The target is the IraD/Gp25-like domain-containing protein from *Coprobacillus cateniformis*, and the binder is a minibinder of 63 residues.

Target sequence: MMNDEKVGFKFPIGLETAGKTIRLSDEFESIKEAIIIILSTQKGERIMCPDFGCRLKEYMFEPLNSLTEELIRHEIIRSLTKWEKRIEQIEVTFGKAEQGVLKAYIQYVVVSEGEKDGTEFKIVMV

Starting binder sequence: QSLPSYEELNDDEKQLYARLVYFTRREHEVRQAGGDPAEARRFYEMADAAYVALEESMARRAQ

Backbone model:
């Protein structure tokens, strides 16, 4: 609960004896925001946490082919597995690249609820 | 000129790519079958090791 202060948690402080619940939509949206932050942050960009983020920018100017797709898919899963612990069973598929933009469709299970959710992330290619 | 296509990979790199794809598929199959999460995690780790080794090999040739 006290990790990733910039990525993961909303802190509406409340007493559990009152049955306080973080709103479910807030957690799902917080996760989507964290995914965007992780995938938009190049490793080394955060001086205080240089390991945070991913290395997607290393693929942004490469030809799109099956090798590149597998590398991008794995880098996304690798980064989210490391930095977003509220999700599991991460799957990545790709849409058709249009005008130099590749859409990644990221599907996952939200651990606290056992429910599937998903978001998309745009990767600027050549 | 940048990352090689599959056909441009050397034999060792083709083996690493095959391991990446294979262990990624195995992880997915275990999870889809409702299998042991520890087994799925082990397959992910094997895929990740192949990914790192492949990326390092391609980077050395680009220098």
């Amino acid at each position: 609960m006290m990790n990733d202060e910039k990525v993961g948690f909303k802190f509406p402080i409340g007493l559990e004896t009152a049955g306080k619940t973080i709103r479910l939509s807030d957690e799902f949206e917080s996760i989507k925001e964290a995914i965007i932050i992780i995938l938009s942050t190049q490793k080394g960009e955060r001086i205080m946490c240089p390991d945070f983020g991913c290395r997607l920018k290393e693929y942004m100017f490469e030809p799109l082919n099956s090798l590149t797709e597998e590398l991008i898919r794995h880098e996304i899963i690798r980064s989210l597995t490391k930095w977003e612990k509220r999700i599991e069973q991460i799957e990545v598929t790709f849409g058709k690249a249009e005008q130099g933009v590749l859409k990644a469709y990221i599907q996952y299970v939200v651990v606290s609820e056992g429910e599937k959710d998903g978001t998309e992330f745009k990767i600027v290619m050549v | 000129q940048s990352l090689p296509s599959y056909e441009e990979l050397n034999d060792d790199e083709k083996q690493l790519y095959a391991r990446l794809v294979y262990f990624t598929r195995r992880e997915h199959e275990v999870r889809q079958a409702g299998g042991d999460p520890a087994e799925a995690r082990r397959f992910y780790e094997m895929a990740d090791a192949a990914y790192v080794a492949l990326e390092e090999s391609m980077a050395r040739r680009a220098q």

Every structure here is computed, and so is every effect: each rests on how a structure prediction model rates the interface, not on a measurement.

What is R31→D predicted to do to the strength of the complex?

Result: It weakens it, by a large margin, so the starting design remains the current lead. R31 sits on the binder's first helix, where its long side chain lies against the target's Q89. With D31, the model no longer settles on a trustworthy arrangement, so no replacement contact can be read. The mutation swaps a long, positive side chain for a short, negative one. A likely reason for the drop is the target's E91, close to Q89, which would repel a second negative charge.

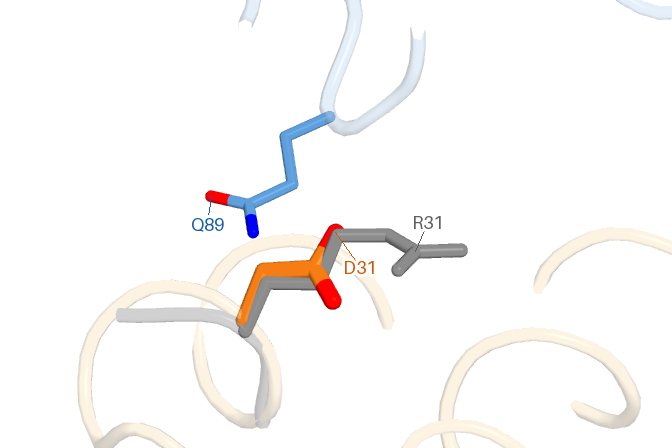
Close-up of R31→D laid onto the earlier design's pose, with the old side chain in gray, the new one in orange and the target's Q89 in blue. Dashes in these pictures mark polar contacts in a single prediction; the text follows the consensus of the predictions, so the two can differ.

True or false: the candidate carrying S2→E, L3→V and L20→F is predicted to outperform the current lead in binding the target.

Result: False, it is predicted to underperform badly, and the lead stands. S2 and L3 are in the binder's opening loop. S2 makes only slight contact with the target's E62, while L3 rests on Y59 and E62 and its backbone hydrogen-bonds to E62. L20, on the first helix, lies against the target's H74. None of these contacts can be placed reliably in the variant. E2 would bring a negative charge towards the negative E62, which may contribute, but three mutations arrived together and the blame can't be divided.

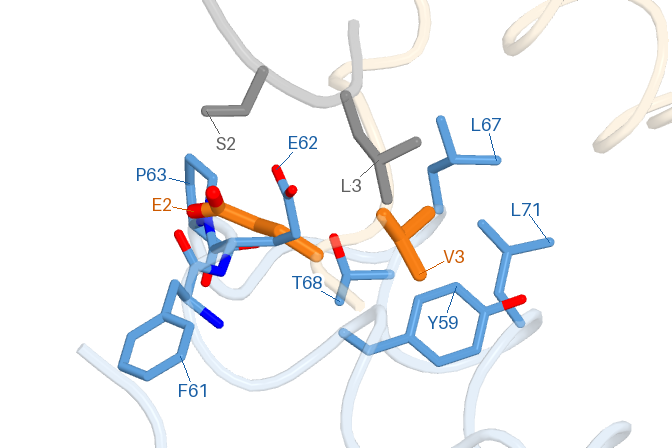
Close-up of S2→E and L3→V laid onto the earlier design's pose, near the target's Y59, E62 and L67.

Is the combination of Y17→R, D48→G and Y51→V likely to be harmful to predicted binding?

Result: Yes, likely very harmful, and the lead is unchanged. Y17, on the first helix, covers the target's L67 and E70. On the second helix, D48 pairs with R78 through opposite charges and hydrogen-bonds to H74, while Y51 hydrogen-bonds to Y59 and E75 and also touches L71, H74 and R78. The model finds no dependable pose for the variant. The likeliest reason is the loss of polar groups: G48 has no side chain to offer, and V51 can't form a side-chain hydrogen bond. How much each mutation costs remains unknown.

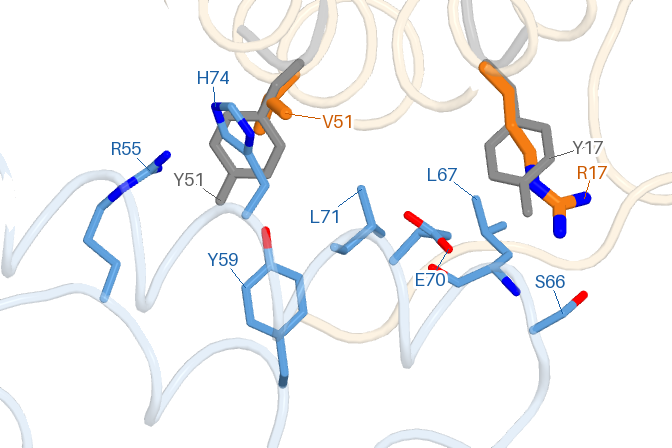
Close-up of Y17→R and Y51→V laid onto the earlier design's pose, near the target's Y59, L67, E70, L71 and H74.

What's the predicted verdict on Y17→F together with D48→H?

Result: Unfavourable, with much weaker predicted binding, so this candidate is dropped. F17 would keep the aromatic ring that faces the target's L67 and E70, losing only the hydroxyl. The change at 48 is more drastic, because a negative side chain that pairs with the target's R78 gives way to histidine, which is neutral or positive. Losing that charge pair is a plausible cause. The predicted pose is too uncertain to show what either new residue does, and this pair alone can't separate their effects.

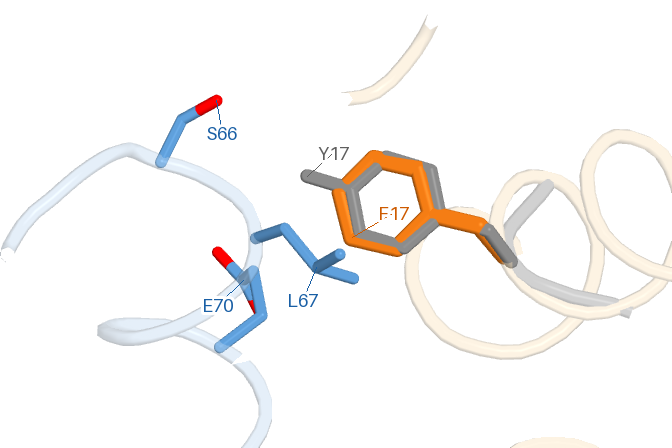
Close-up of Y17→F laid onto the earlier design's pose, near the target's S66, L67 and E70.

What is Y17→F, on its own, predicted to do to the strength of the complex?

Result: It strengthens it, by a large margin, and the candidate with F17 becomes the current lead. The contacts hardly change: F17 lies against the target's L67 and E70, just as Y17 did. What goes is a polar hydroxyl, and the likely gain is a ring better suited to greasy L67. The result also clarifies the previous candidate. Since F17 alone is predicted to help, D48→H is what turned that pair into a failure.

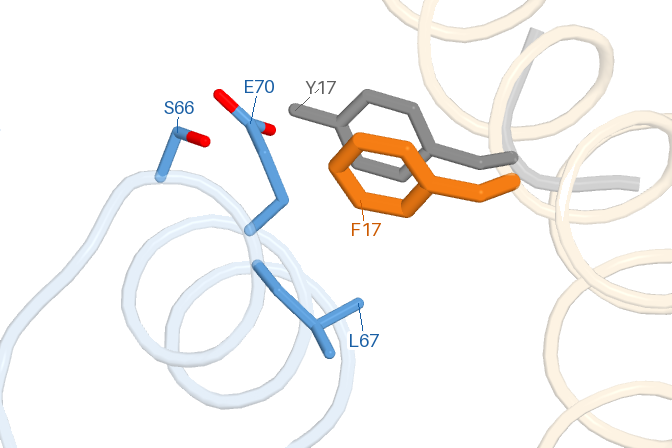
Close-up of Y17→F on the binder's first helix, near the target's S66, L67 and E70.

True or false: adding S2→N and R31→D to the current lead is predicted to give a better binder.

Result: False, it is predicted to be far worse, and the F17 design stays in front. In this lead, the binder's R31 does more than touch the target's Q89, as it also forms a salt bridge with E91. Aspartate can't replace that attraction, since it carries the same charge as E91, and this is the probable source of the loss. S2 has only a marginal contact with the target's E62, and N2 is another small polar residue. The variant has no reliable pose, so its contacts can't be compared.

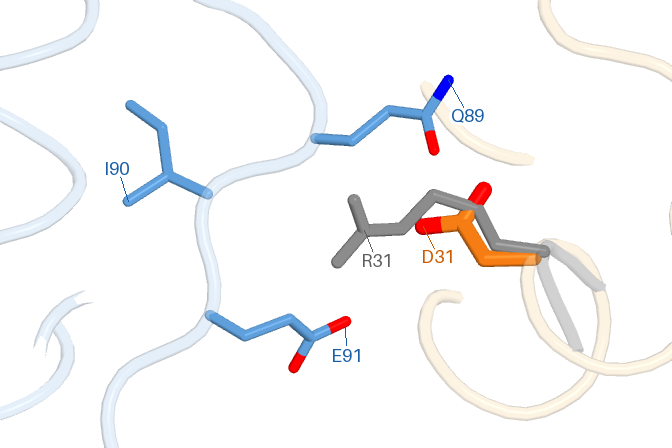
Close-up of R31→D laid onto the earlier design's pose, near the target's Q89, I90 and E91.

Are Y22→E and E27→T likely to be harmful to predicted binding?

Result: No, likely beneficial: the pair is predicted to bind better, and it joins F17 in the new lead. Both positions are on the binder's first helix, and neither has a steady contact with the target before or after the change. The contacts therefore don't explain the gain. Nor can it be assigned to one mutation, because E22 and T27 came in together. The useful lesson is that residues away from the interface can still shift a prediction.

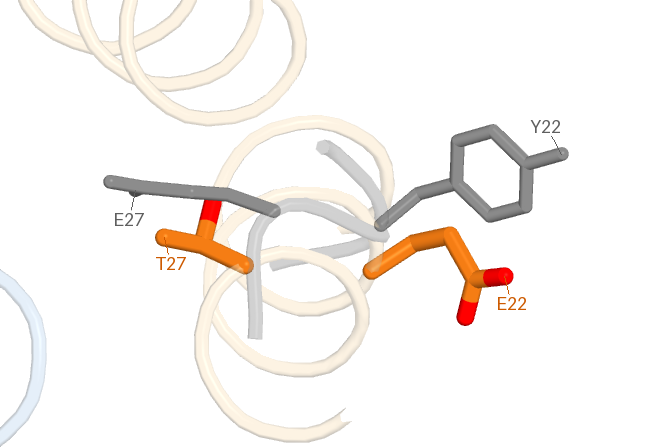
Close-up of Y22→E and E27→T on the binder's first helix, with no target residue close enough to be drawn.

What's the predicted verdict on L20→F?

Result: Unfavourable, with much weaker predicted binding, and the lead is kept. On paper F20 reaches more of the target, touching E70 as well as H74, where L20 meets only H74. The losses are elsewhere on the same helix: V21 comes away from E70, and R31 gives up both its salt bridge with E91 and its hydrogen bond to the backbone of I90. Phenylalanine is bulkier than leucine, so it may be pushing its neighbours off their contacts. One added contact is a poor trade for three lost.

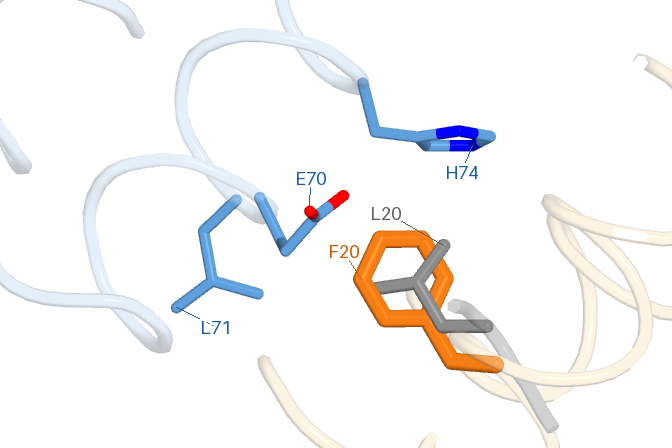
Close-up of L20→F on the binder's first helix, near the target's E70, L71 and H74.

What is D48→F predicted to do to the strength of the complex?

Result: It weakens it severely, so D48 stays in the lead. This second-helix aspartate hydrogen-bonds to the target's H74 and forms a salt bridge with R78. Phenylalanine is large, greasy and uncharged, and it can do neither. The loss of that polar pairing probably accounts for the drop, in keeping with the failure of D48→H. The model has no firm pose for F48, so whether its ring finds any other partner is unclear.

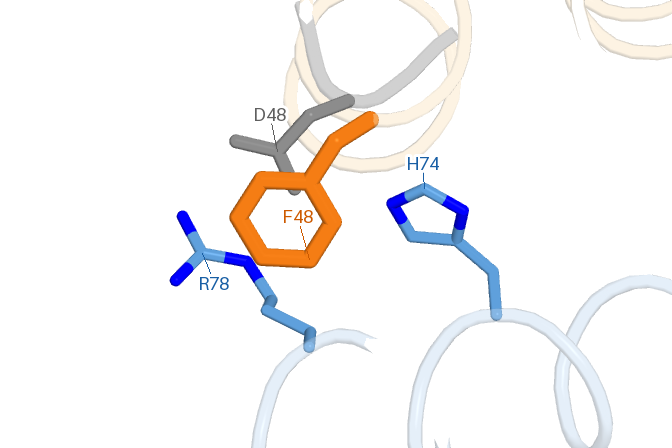
Close-up of D48→F laid onto the earlier design's pose, near the target's H74 and R78.

True or false: the candidate with S2→N and S5→T is predicted to outperform the current lead.

Result: False, the two are predicted to tie, and the lead is retained. Both residues are in the binder's opening loop, at the edge of the contact. S2 comes only slightly near the target's E62, and S5 only slightly near L67; N2 and T5 keep those same faint contacts. Each swap exchanges one small, uncharged polar residue for another, which probably explains why so little changes.

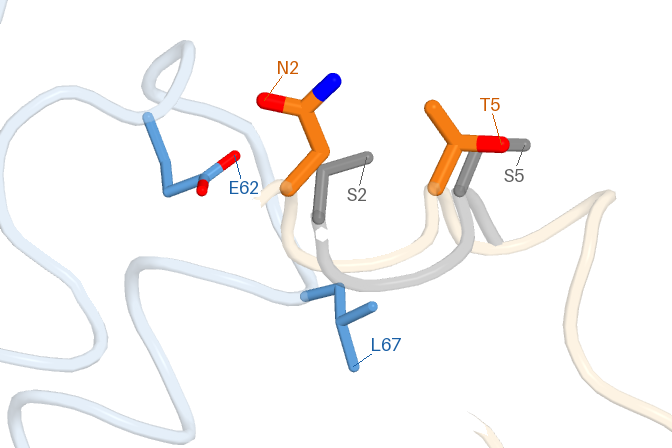
Close-up of S2→N and S5→T in the binder's opening loop, near the target's E62 and L67.

Is A47→V likely to be harmful to predicted binding?

Result: Yes, likely very harmful, and the lead keeps its alanine. That is surprising from the contacts alone. A47, on the second helix, is only marginally in touch with the target's H74, whereas V47 rests firmly against it, and F17 also gains a contact with S66. Nothing listed is lost, so the contacts don't explain the result. It is a useful caution that more contact doesn't always mean a better prediction.

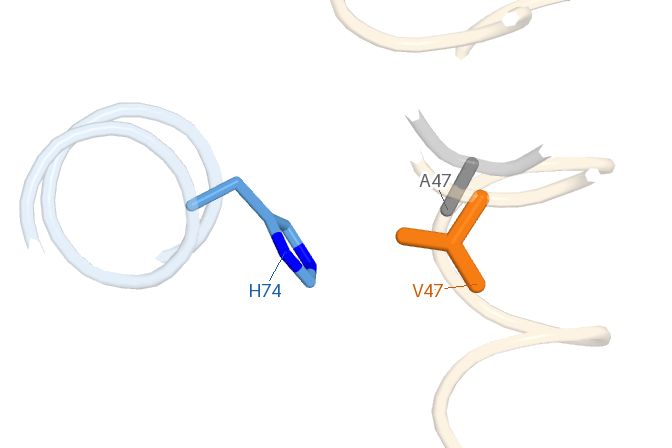
Close-up of A47→V on the binder's second helix, near the target's H74.

What's the predicted verdict on S2→T, L20→F and Y51→D combined?

Result: Unfavourable, with far weaker predicted binding, and nothing is carried forward. L20→F was already predicted to be very costly by itself, so it may be enough to sink this candidate. Y51→D could add to the damage: it removes the aromatic ring that lies against the target's L71 and H74, and puts a negative charge near E75, which Y51 reaches by a hydrogen bond. S2 is a peripheral position. With no dependable pose, the share due to D51 or T2 stays open.

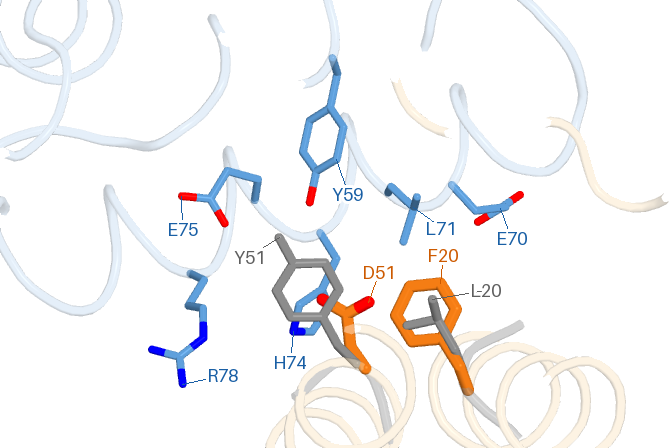
Close-up of L20→F and Y51→D laid onto the earlier design's pose, near the target's Y59, E70, L71, H74, E75 and R78.

What is the pair R31→W and Q32→R predicted to do to the strength of the complex?

Result: Nothing notable, so the lead remains as it was. W31 spreads over the target's Q89, I90 and E91, but it gives up R31's salt bridge with E91 and its hydrogen bond to the backbone of I90. The binder's H28 also loses its hydrogen bond to E91, and R32 finds no steady partner on the target. Broad aromatic contact may roughly compensate for the lost polar links, though the two mutations weren't tested apart.

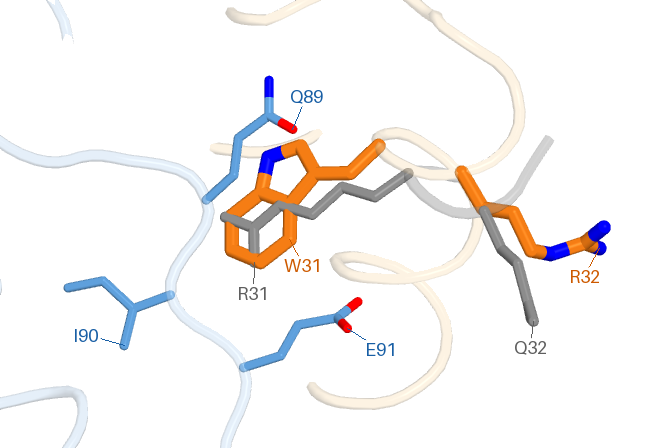
Close-up of R31→W and Q32→R on the binder's first helix, near the target's Q89, I90 and E91.

True or false: the candidate with R31→D, Q32→R and E55→V is predicted to outperform the current lead.

Result: True, it is predicted to bind better, and it becomes the current lead. D31 still touches the target's Q89 but loses R31's links to I90 and E91. This time R32, next door, forms a salt bridge with E91, so the positive charge has in effect moved along by one residue, which may be why D31 is tolerated here. On the second helix, the binder's E55 gives up a salt bridge with the target's R55 and a hydrogen bond to Y59, but also an unfavourable closeness to E58. V55 is only lightly in contact with Y59 and L71. Elsewhere, Y44 gains T81 while H28 loses its hydrogen bond to E91. The gain belongs to the trio, not to any one member.

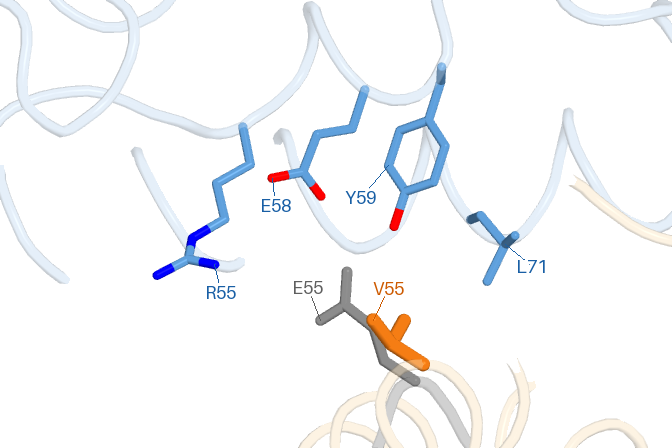
Close-up of E55→V on the binder's second helix, near the target's R55, E58, Y59 and L71.

Are F17→Y and L54→D likely to be harmful to predicted binding?

Result: Yes, likely very harmful, and the lead is untouched. F17→Y restores the hydroxyl whose removal was predicted to help so much earlier. L54, on the second helix, sits at the margin of the target's L67 and L71, and aspartate would place a negative charge beside those two greasy side chains. That mismatch is a reasonable suspect, but the pose is unreliable and the two effects can't be separated.

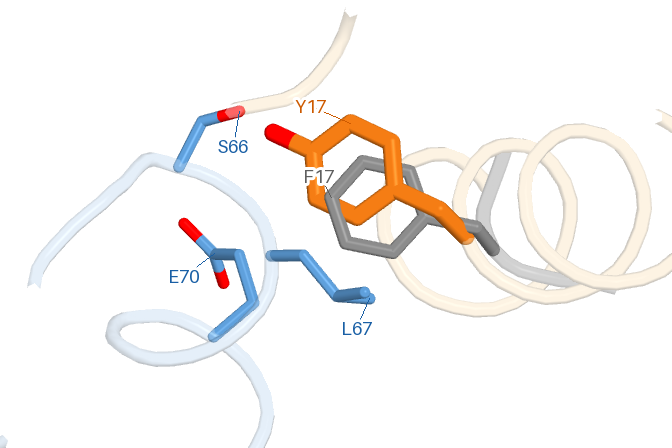
Close-up of F17→Y laid onto the earlier design's pose, near the target's S66, L67 and E70.

What's the predicted verdict on Y44→T, V52→D and L54→Y?

Result: Unfavourable, with much weaker predicted binding, so the lead holds. All three positions are on the binder's second helix. Y44 has the most to lose, since its ring lies against the target's H74, I77 and T81, and threonine is too small to cover the same area. V52 and L54 are more marginal, the first near R78 and the second near L67 and L71. Losing the tyrosine ring is the likeliest cause, but the model gives no clear pose and no candidate tests Y44→T alone.

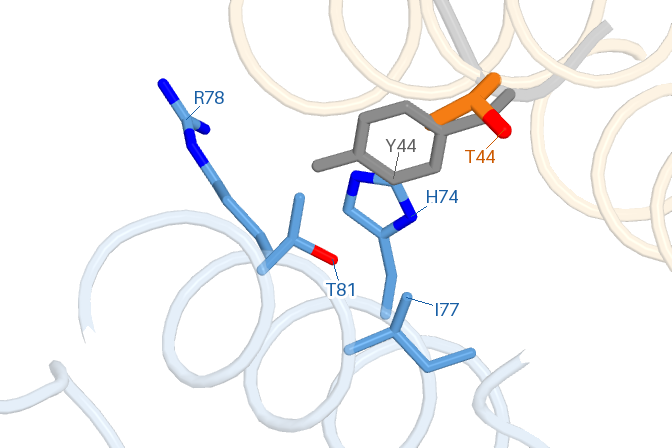
Close-up of Y44→T on the binder's second helix, near the target's H74, I77, R78 and T81.

What is H28→K predicted to do to the strength of the complex?

Result: Nothing notable, and the lead keeps its histidine. H28 is on the first helix, resting against the target's E91, and K28 rests there too. Lysine's positive charge suits a negative neighbour, but R32 already forms a salt bridge with E91, which may leave little to gain from another.

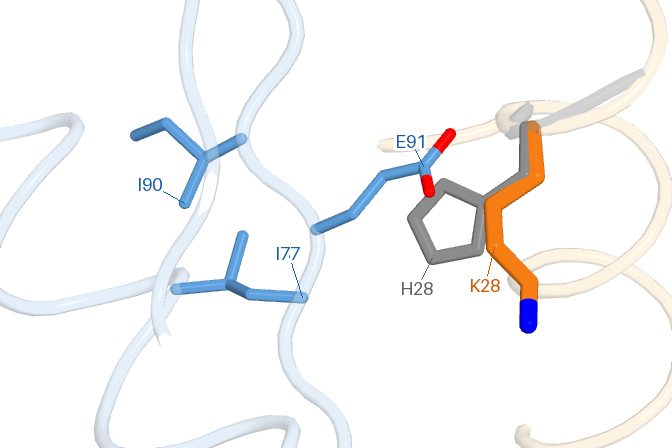
Close-up of H28→K on the binder's first helix, near the target's I77, I90 and E91.

The overall best is therefore the candidate that combines Y17→F, Y22→E, E27→T, R31→D, Q32→R and E55→V. It is predicted to be far better than the starting design, with a confidently modelled interface.

Final binder sequence: QSLPSYEELNDDEKQLFARLVEFTRRTHEVDRAGGDPAEARRFYEMADAAYVALVESMARRAQ

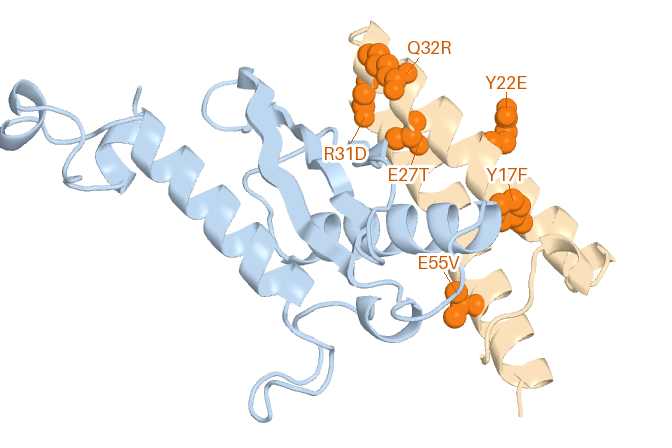
The whole final complex, with the target in pale blue, the binder in pale orange and the side chains that differ from the start as orange spheres.

What does this target want from a binder? On the first helix, the predictions favor a purely greasy aromatic at 17, against the target's L67 and E70, and a leucine at 20, against H74, where phenylalanine is predicted to be costly. On the second helix, they favor a negative aspartate at 48 to hold H74 and R78, since both histidine and phenylalanine fail there. They also favor a small alanine at 47, even though the contacts don't show why.

Tyrosines at 44 and 51 carry much of the second helix's contact, and L3 and L9 anchor the loop on Y59, E62 and L67. Keeping them looks sensible, but 3, 44 and 51 were changed only alongside other residues, and 9 not at all.

Near the target's E91, a positive side chain fits well, and it can come from 31 or 32. It isn't strictly required, as the tryptophan candidate tied without a salt bridge there. What the predictions disfavor is aspartate at 31 with no arginine at 32; the version that worked also carried V55. The loop's edge, at 2 and 5, tolerates small polar swaps. Above all, avoid judging a mutation by how many contacts it adds: F20 and V47 both reach more of the target, and both are predicted to bind far worse.